# Redesigning a Minibinder for a Bacterial Ribosome-Associated Protein

The binder covered a helix and neighboring loops on a bacterial ribosome-associated protein, a surface of exposed hydrophobic side chains bordered by polar and charged ones. Nothing here was measured: every structure and every effect on binding was predicted.

Target sequence: METGTTKNIEINAEPIALYQILKFEALVSSGGEAKAAIDDGRVLVNGEVETRRRKKIMSGDIVEFEGERFNVVLK

Starting binder, 79 residues: SRLRRKAERKLKEYRRRMKKVKTRDELARVYFSFARFMNAAADRVGDAPFARIEDEAFEIHKVARARVERRERRERAAQ

Predicted complex (target, then binder):
């Protein structure tokens, strides 16, 4: 089961800025790419387009990027 | 600038700590500690002064993350 479109991202503190989530999971090649992806409306938070680079992400939020879904979970 | 110099010191510490992380929990702890500092700095003076520092930190993260993932994969296979 390595090809699913939904994964958990386990964080150890909240809130976390949205662009830092993309970078932590290495979903982009650079910090600039993370910010551009958000600016361009390519990232969804809880099913809605989010363009704020530093949107505060909390446990229970779902981030979607390029067909991947990430459930954010506080451990 | 003082904040930029502090960010450089944080980057040096970040590099040192990331060389030592062995688990995903440690990786997250080191990563998000630095990320929170950078976010607070950007709130104060914007992102542009820190672009190189964040780029360098991201390269360090990618190397550390790959190492930790390889280590965890090997440990799962040994079970």
């Amino acid at each position: 089961m390595e090809t699913g479109t939904t994964k958990n991202i386990e964080i150890n503190a909240e809130p976390i800025a949205l662009y830092q989530i993309l970078k932590f999971e290495a979903l982009v090649s650079s910090g600039g790419e993370a910010k551009a992806a958000i600016d361009d409306g390519r990232v969804l938070v809880n099913g809605e387009v989010e363009t704020r680079r530093r949107k505060k992400i909390m446990s229970g939020d779902i981030v979607e990027f390029e067909g991947e879904r990430f459930n954010v979970v506080l451990k | 600038s003082r904040l930029r110099r502090k960010a450089e010191r944080k980057l040096k510490e970040y590099r040192r700590r990331m060389k030592k992380v062995k688990t995903r929990d440690e990786l997250a702890r080191v990563y998000f500690s630095f990320a929170r500092f950078m976010n607070a700095a950007a709130d104060r003076v914007g992102d542009a002064p820190f672009a190189r520092i964040e780029d360098e930190a991201f390269e360090i993260h990618k190397v550390a993350r790959a190492r930790v993932e390889r280590r965890e994969r090997r440990e799962r296979a040994a079970q």

The binder's second helix lay across target Ile11, Ile16, Gln20 and Phe24, while its third ran past target Tyr19, Lys23, Glu25 and the Val28–Ser30 loop. Each variant was built from, and compared with, the best design up to that point, called the parent sequence.

## 1. R29E

The R29E variant was predicted to bind more avidly than the parent sequence. Both Arg29 and Glu29, in the binder's second helix, only grazed target Asn12, so local contacts did not explain the gain. Elsewhere, target Gln20 exchanged a hydrogen bond with binder Tyr31 for bonds with Asn39 and the Ala35 backbone. R29E was carried forward.

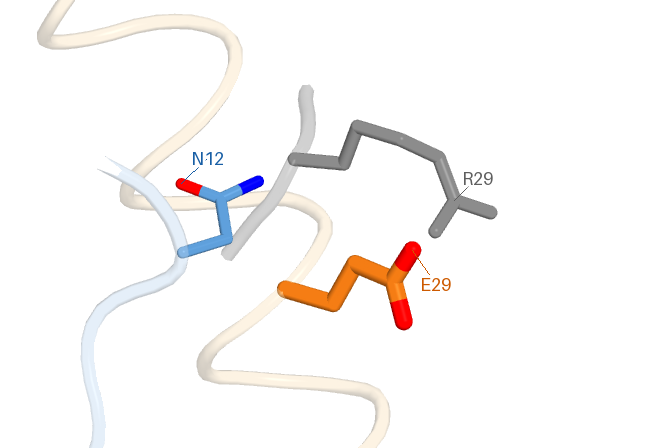
R29E beside target Asn12, with the old side chain gray, the new one orange and target residues blue. Here and below, any dashes link polar atoms that lie close in one sampled model; only those that persist from model to model count as bonds in the text.

## 2. Y31L

Predicted affinity fell sharply after Y31L. Binder Tyr31, in the second helix, had rested against target Gln20 and Phe24 and hydrogen-bonded to their backbone. Leucine kept only the Phe24 contact, and binder Leu27 and Ala28 lost theirs. The position apparently needed the ring's reach and a polar group as well as hydrophobicity.

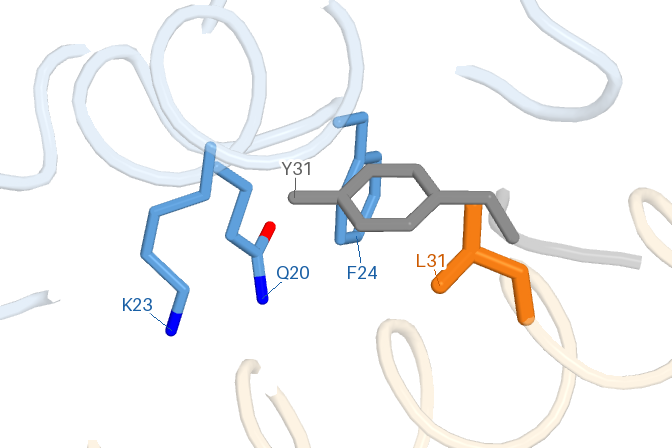
Y31L with target Gln20, Lys23 and Phe24.

## 3. R65S

R65S was computed to be unfavorable. From the binder's third helix, Arg65 had formed a salt bridge with target Glu25 and hydrogen bonds to the backbone of Phe24 and Glu25. Serine, short and uncharged, made no lasting contact, and salt bridges gained elsewhere evidently did not compensate.

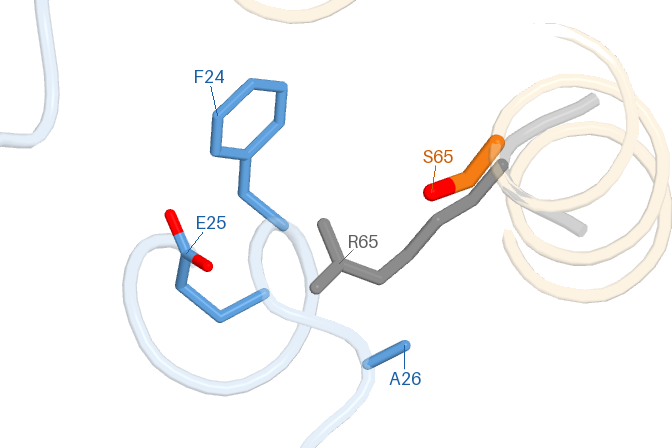
R65S with target Phe24, Glu25 and Ala26.

## 4. F32Y and E59A

The variant combining F32Y and E59A was expected to bind less avidly than the parent sequence. Binder Phe32 had nestled among target Ile9, Ile11, Ile16, Ile21 and Phe24; tyrosine lost Ile9 and Ile21. Binder Ala59 gave up only a marginal contact with target Ser29. A hydroxyl probably suited that hydrophobic pocket poorly, although the changes were not separated.

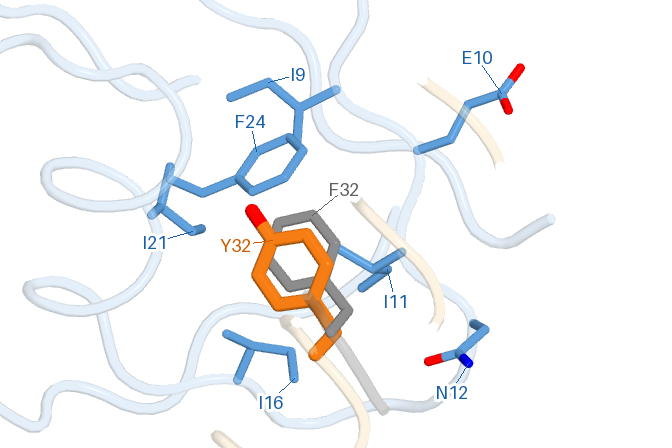
F32Y near target Ile9, Ile11, Ile16, Ile21 and Phe24.

## 5. K62E

Modelled affinity dropped steeply with K62E. Lys62, in the binder's third helix, had donated a hydrogen bond to the backbone of target Ser29, which glutamate could not do. Glu62 paired with target Lys23 instead, while binder Phe58 lost Ser29. The new salt bridge seemingly came at the expense of the fit along this loop.

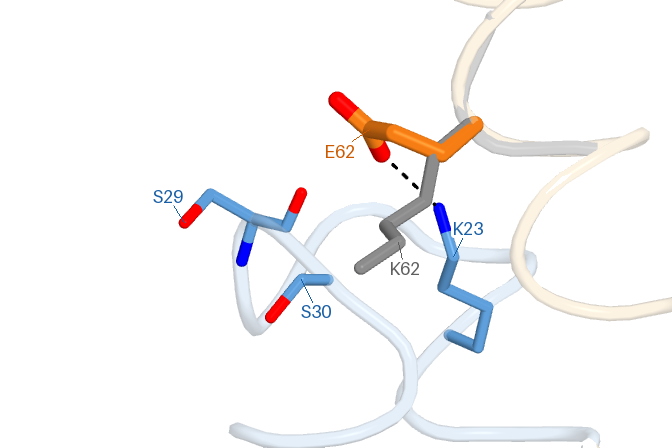
K62E with target Lys23, Ser29 and Ser30, the old binder laid onto the new pose.

## 6. F32L and R36Y

Together, F32L and R36Y were unfavorable for predicted binding. At binder position 36, arginine had touched target Ala13, whereas tyrosine lay against Asn12, Ala13 and Ile16 and added backbone hydrogen bonds. Binder Leu32, however, retained only Ile11 from the target's hydrophobic pocket. Underfilling the pocket plausibly outweighed the new contacts, though neither change was tested alone.

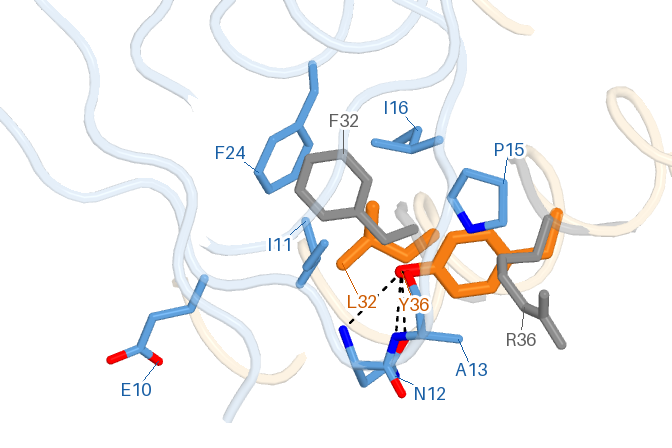
F32L and R36Y near target Ile11, Asn12, Ala13, Ile16 and Phe24.

## 7. A35Q

The A35Q variant was predicted to bind more weakly than the parent sequence. Binder Ala35 had sat against target Gln20, hydrogen-bonding to it through its own backbone. Glutamine still touched Gln20 but bonded through its side chain instead. The short alanine may have allowed the helices a closer fit.

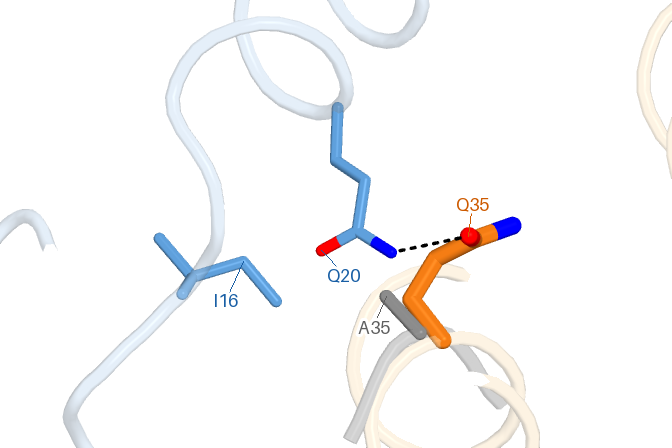
A35Q with target Ile16 and Gln20.

## 8. A28Y and R65E

Computed affinity was far lower after A28Y and R65E, and the binder could not be placed reliably. Binder Ala28 had been tucked against target Phe24, where tyrosine might not fit. Replacing binder Arg65 with glutamate would also set a negative charge against target Glu25. Either could have been responsible.

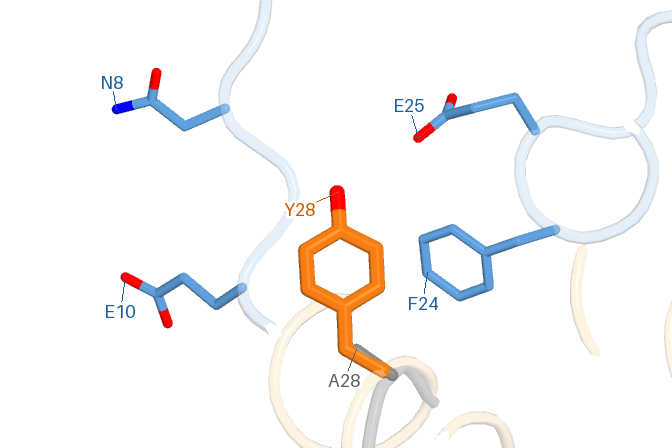
A28Y near target Glu10, Phe24 and Glu25, the variant laid onto the earlier design's pose.

## 9. A35W

A35W was strongly unfavorable in the prediction. Binder Trp35 preserved alanine's contact and backbone hydrogen bond with target Gln20, but binder Asn39 lost its bond to that residue. So small a shift hardly explained the large decline. Taken with A35Q, it suggested that bulk here was costly, whether polar or aromatic.

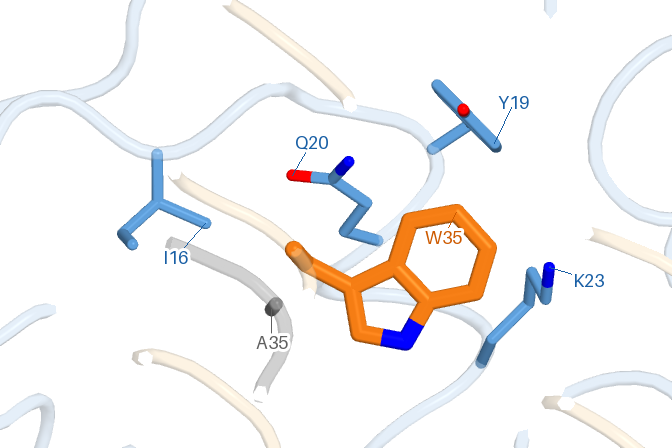
A35W with target Ile16, Tyr19, Gln20 and Lys23.

## 10. Y31L and S33H

The variant carrying Y31L and S33H was expected to bind far less avidly, and its position on the target was uncertain. Binder Tyr31 had engaged target Gln20 and Phe24, while binder Ser33 had only brushed target Asn12. Because Y31L alone had already fared very poorly, little could be concluded about histidine.

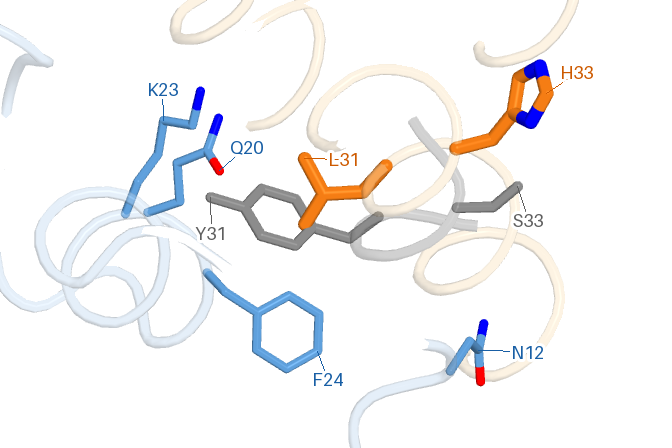
Y31L and S33H with target Asn12, Gln20, Lys23 and Phe24.

## 11. E29D

Predicted affinity increased following E29D. Where binder Glu29 had merely skimmed target Asn12, Asp29 hydrogen-bonded to it through its own backbone and formed a salt bridge with target Lys75. Binder Ser33 also gained a bond to Asn12. The shorter side chain presumably positioned the same charge better. E29D joined the parent sequence.

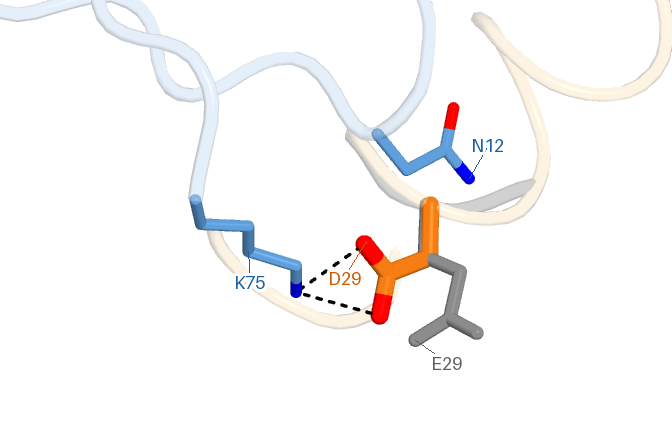
E29D with target Asn12 and Lys75.

## 12. D29S and Y31W

The pairing of D29S and Y31W was modelled as unfavorable. Binder Ser29 hydrogen-bonded to target Asn12 but lacked aspartate's salt bridge to Lys75. Binder Trp31 kept tyrosine's bond to the target's Gln20 backbone and its contacts with Lys23 and Phe24, yet no longer packed against Gln20. The lost charge, the larger ring or both could have mattered.

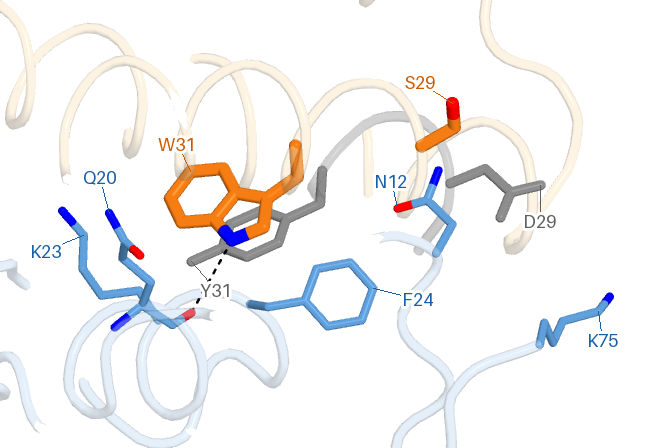
Y31W and D29S with target Asn12, Gln20, Lys23, Phe24 and Lys75.

## 13. A28L

The A28L variant was predicted to bind much more weakly than the parent sequence. Binder Ala28 had touched target Phe24, and leucine reached Glu10, Ile11 and Asn12 as well. However, binder Phe32 lost target Ile9, and binder Ser33 lost its bond to Asn12. The extra bulk probably unseated its neighbors, a reminder that more contact need not mean a better fit.

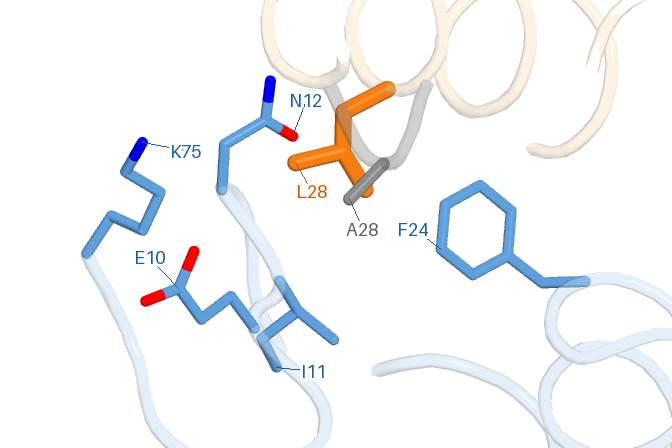
A28L near target Glu10, Ile11, Asn12 and Phe24.

## 14. F32R and D47E

Expected affinity decreased greatly after F32R and D47E, with no dependable model of the complex. Binder Phe32 had filled the target's hydrophobic pocket, whereas Asp47, in a binder loop, had only fleetingly met target Lys35 and Arg54. Placing a charge among isoleucines was the likelier cause, though it was not isolated.

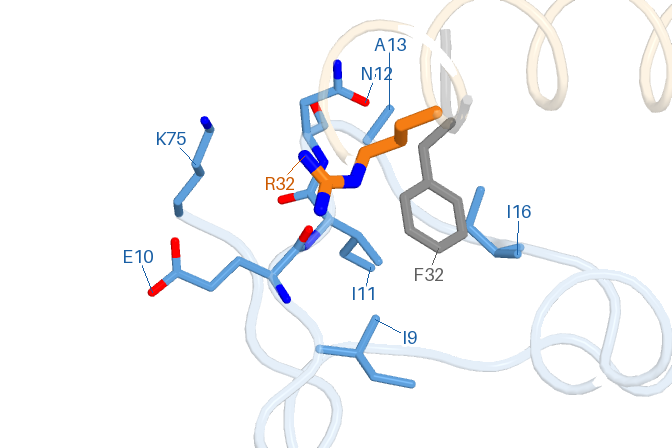
F32R near target Ile9, Ile11 and Ile16, the variant laid onto the earlier design's pose.

## 15. N39F and A42M

N39F with A42M was computed to be favorable. Binder Asn39 had hydrogen-bonded to target Gln20 and Arg54; phenylalanine instead lay against Pro15, Ile16, Ala17, Arg54 and Lys56. Binder Ala42 had scarcely reached Arg54, but Met42 bonded to it through its own backbone. Covering more nonpolar surface probably helped, although neither change could be credited alone. Both were carried forward.

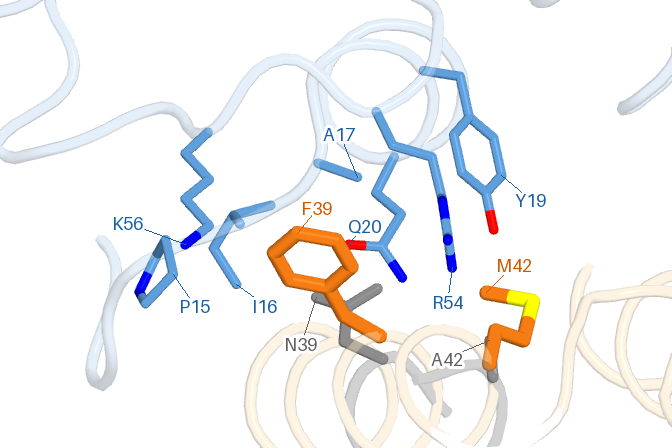
N39F and A42M near target Pro15, Ile16, Ala17, Gln20, Arg54 and Lys56.

## 16. E54D

The E54D variant was predicted to bind about as well as the parent sequence. In the binder's third helix, both Glu54 and Asp54 touched and hydrogen-bonded to target Tyr19. Aspartate added a salt bridge with target Lys23, perhaps too exposed to contribute much. Glu54 was retained.

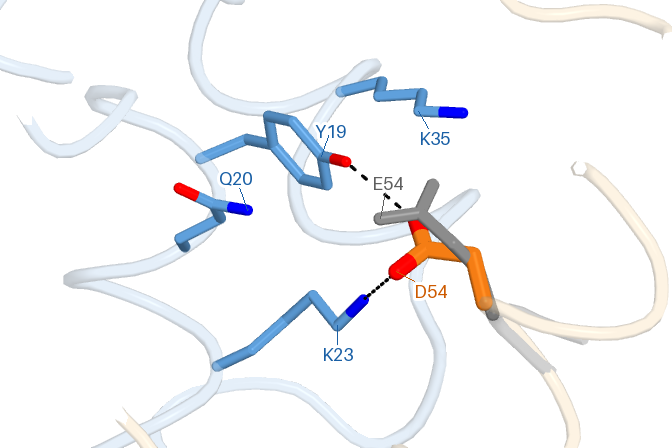
E54D with target Tyr19, Gln20, Lys23 and Lys35.

## What the predictions favored

The best design was variant 15, which differed from the start by R29D, N39F and A42M. It was predicted to bind far better than the starting binder, with a confidently modelled interface.

Final sequence: SRLRRKAERKLKEYRRRMKKVKTRDELADVYFSFARFMFAAMDRVGDAPFARIEDEAFEIHKVARARVERRERRERAAQ

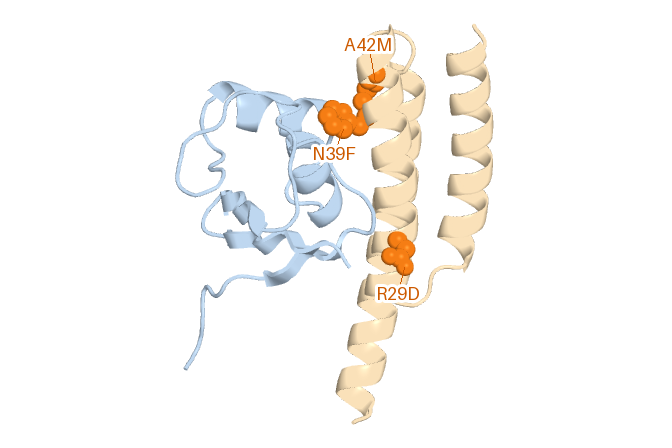
The final complex, with the target pale blue, the binder pale orange and side chains differing from the start as orange spheres.

At the center, the predictions favored binder Phe32 in the target's isoleucine-lined pocket and Tyr31 against target Gln20 and Phe24, flanked by small alanines at binder positions 28 and 35. Binder Phe39 and Met42, supported only as a pair, extended the interface toward target Pro15 and Arg54.

Around the edge, they favored a short acidic residue at binder position 29, facing target Asn12 and Lys75, and long basic residues at 62 and 65, facing the target's Ser29 backbone and Glu25. Either acidic residue served at binder position 54.

The changes to avoid were added bulk at binder positions 28 and 35, leucine at 31, charge reversal at 62 and loss of arginine at 65. Smaller, hydroxyl-bearing or charged replacements for Phe32 also looked unfavorable, though each was tested only alongside another change.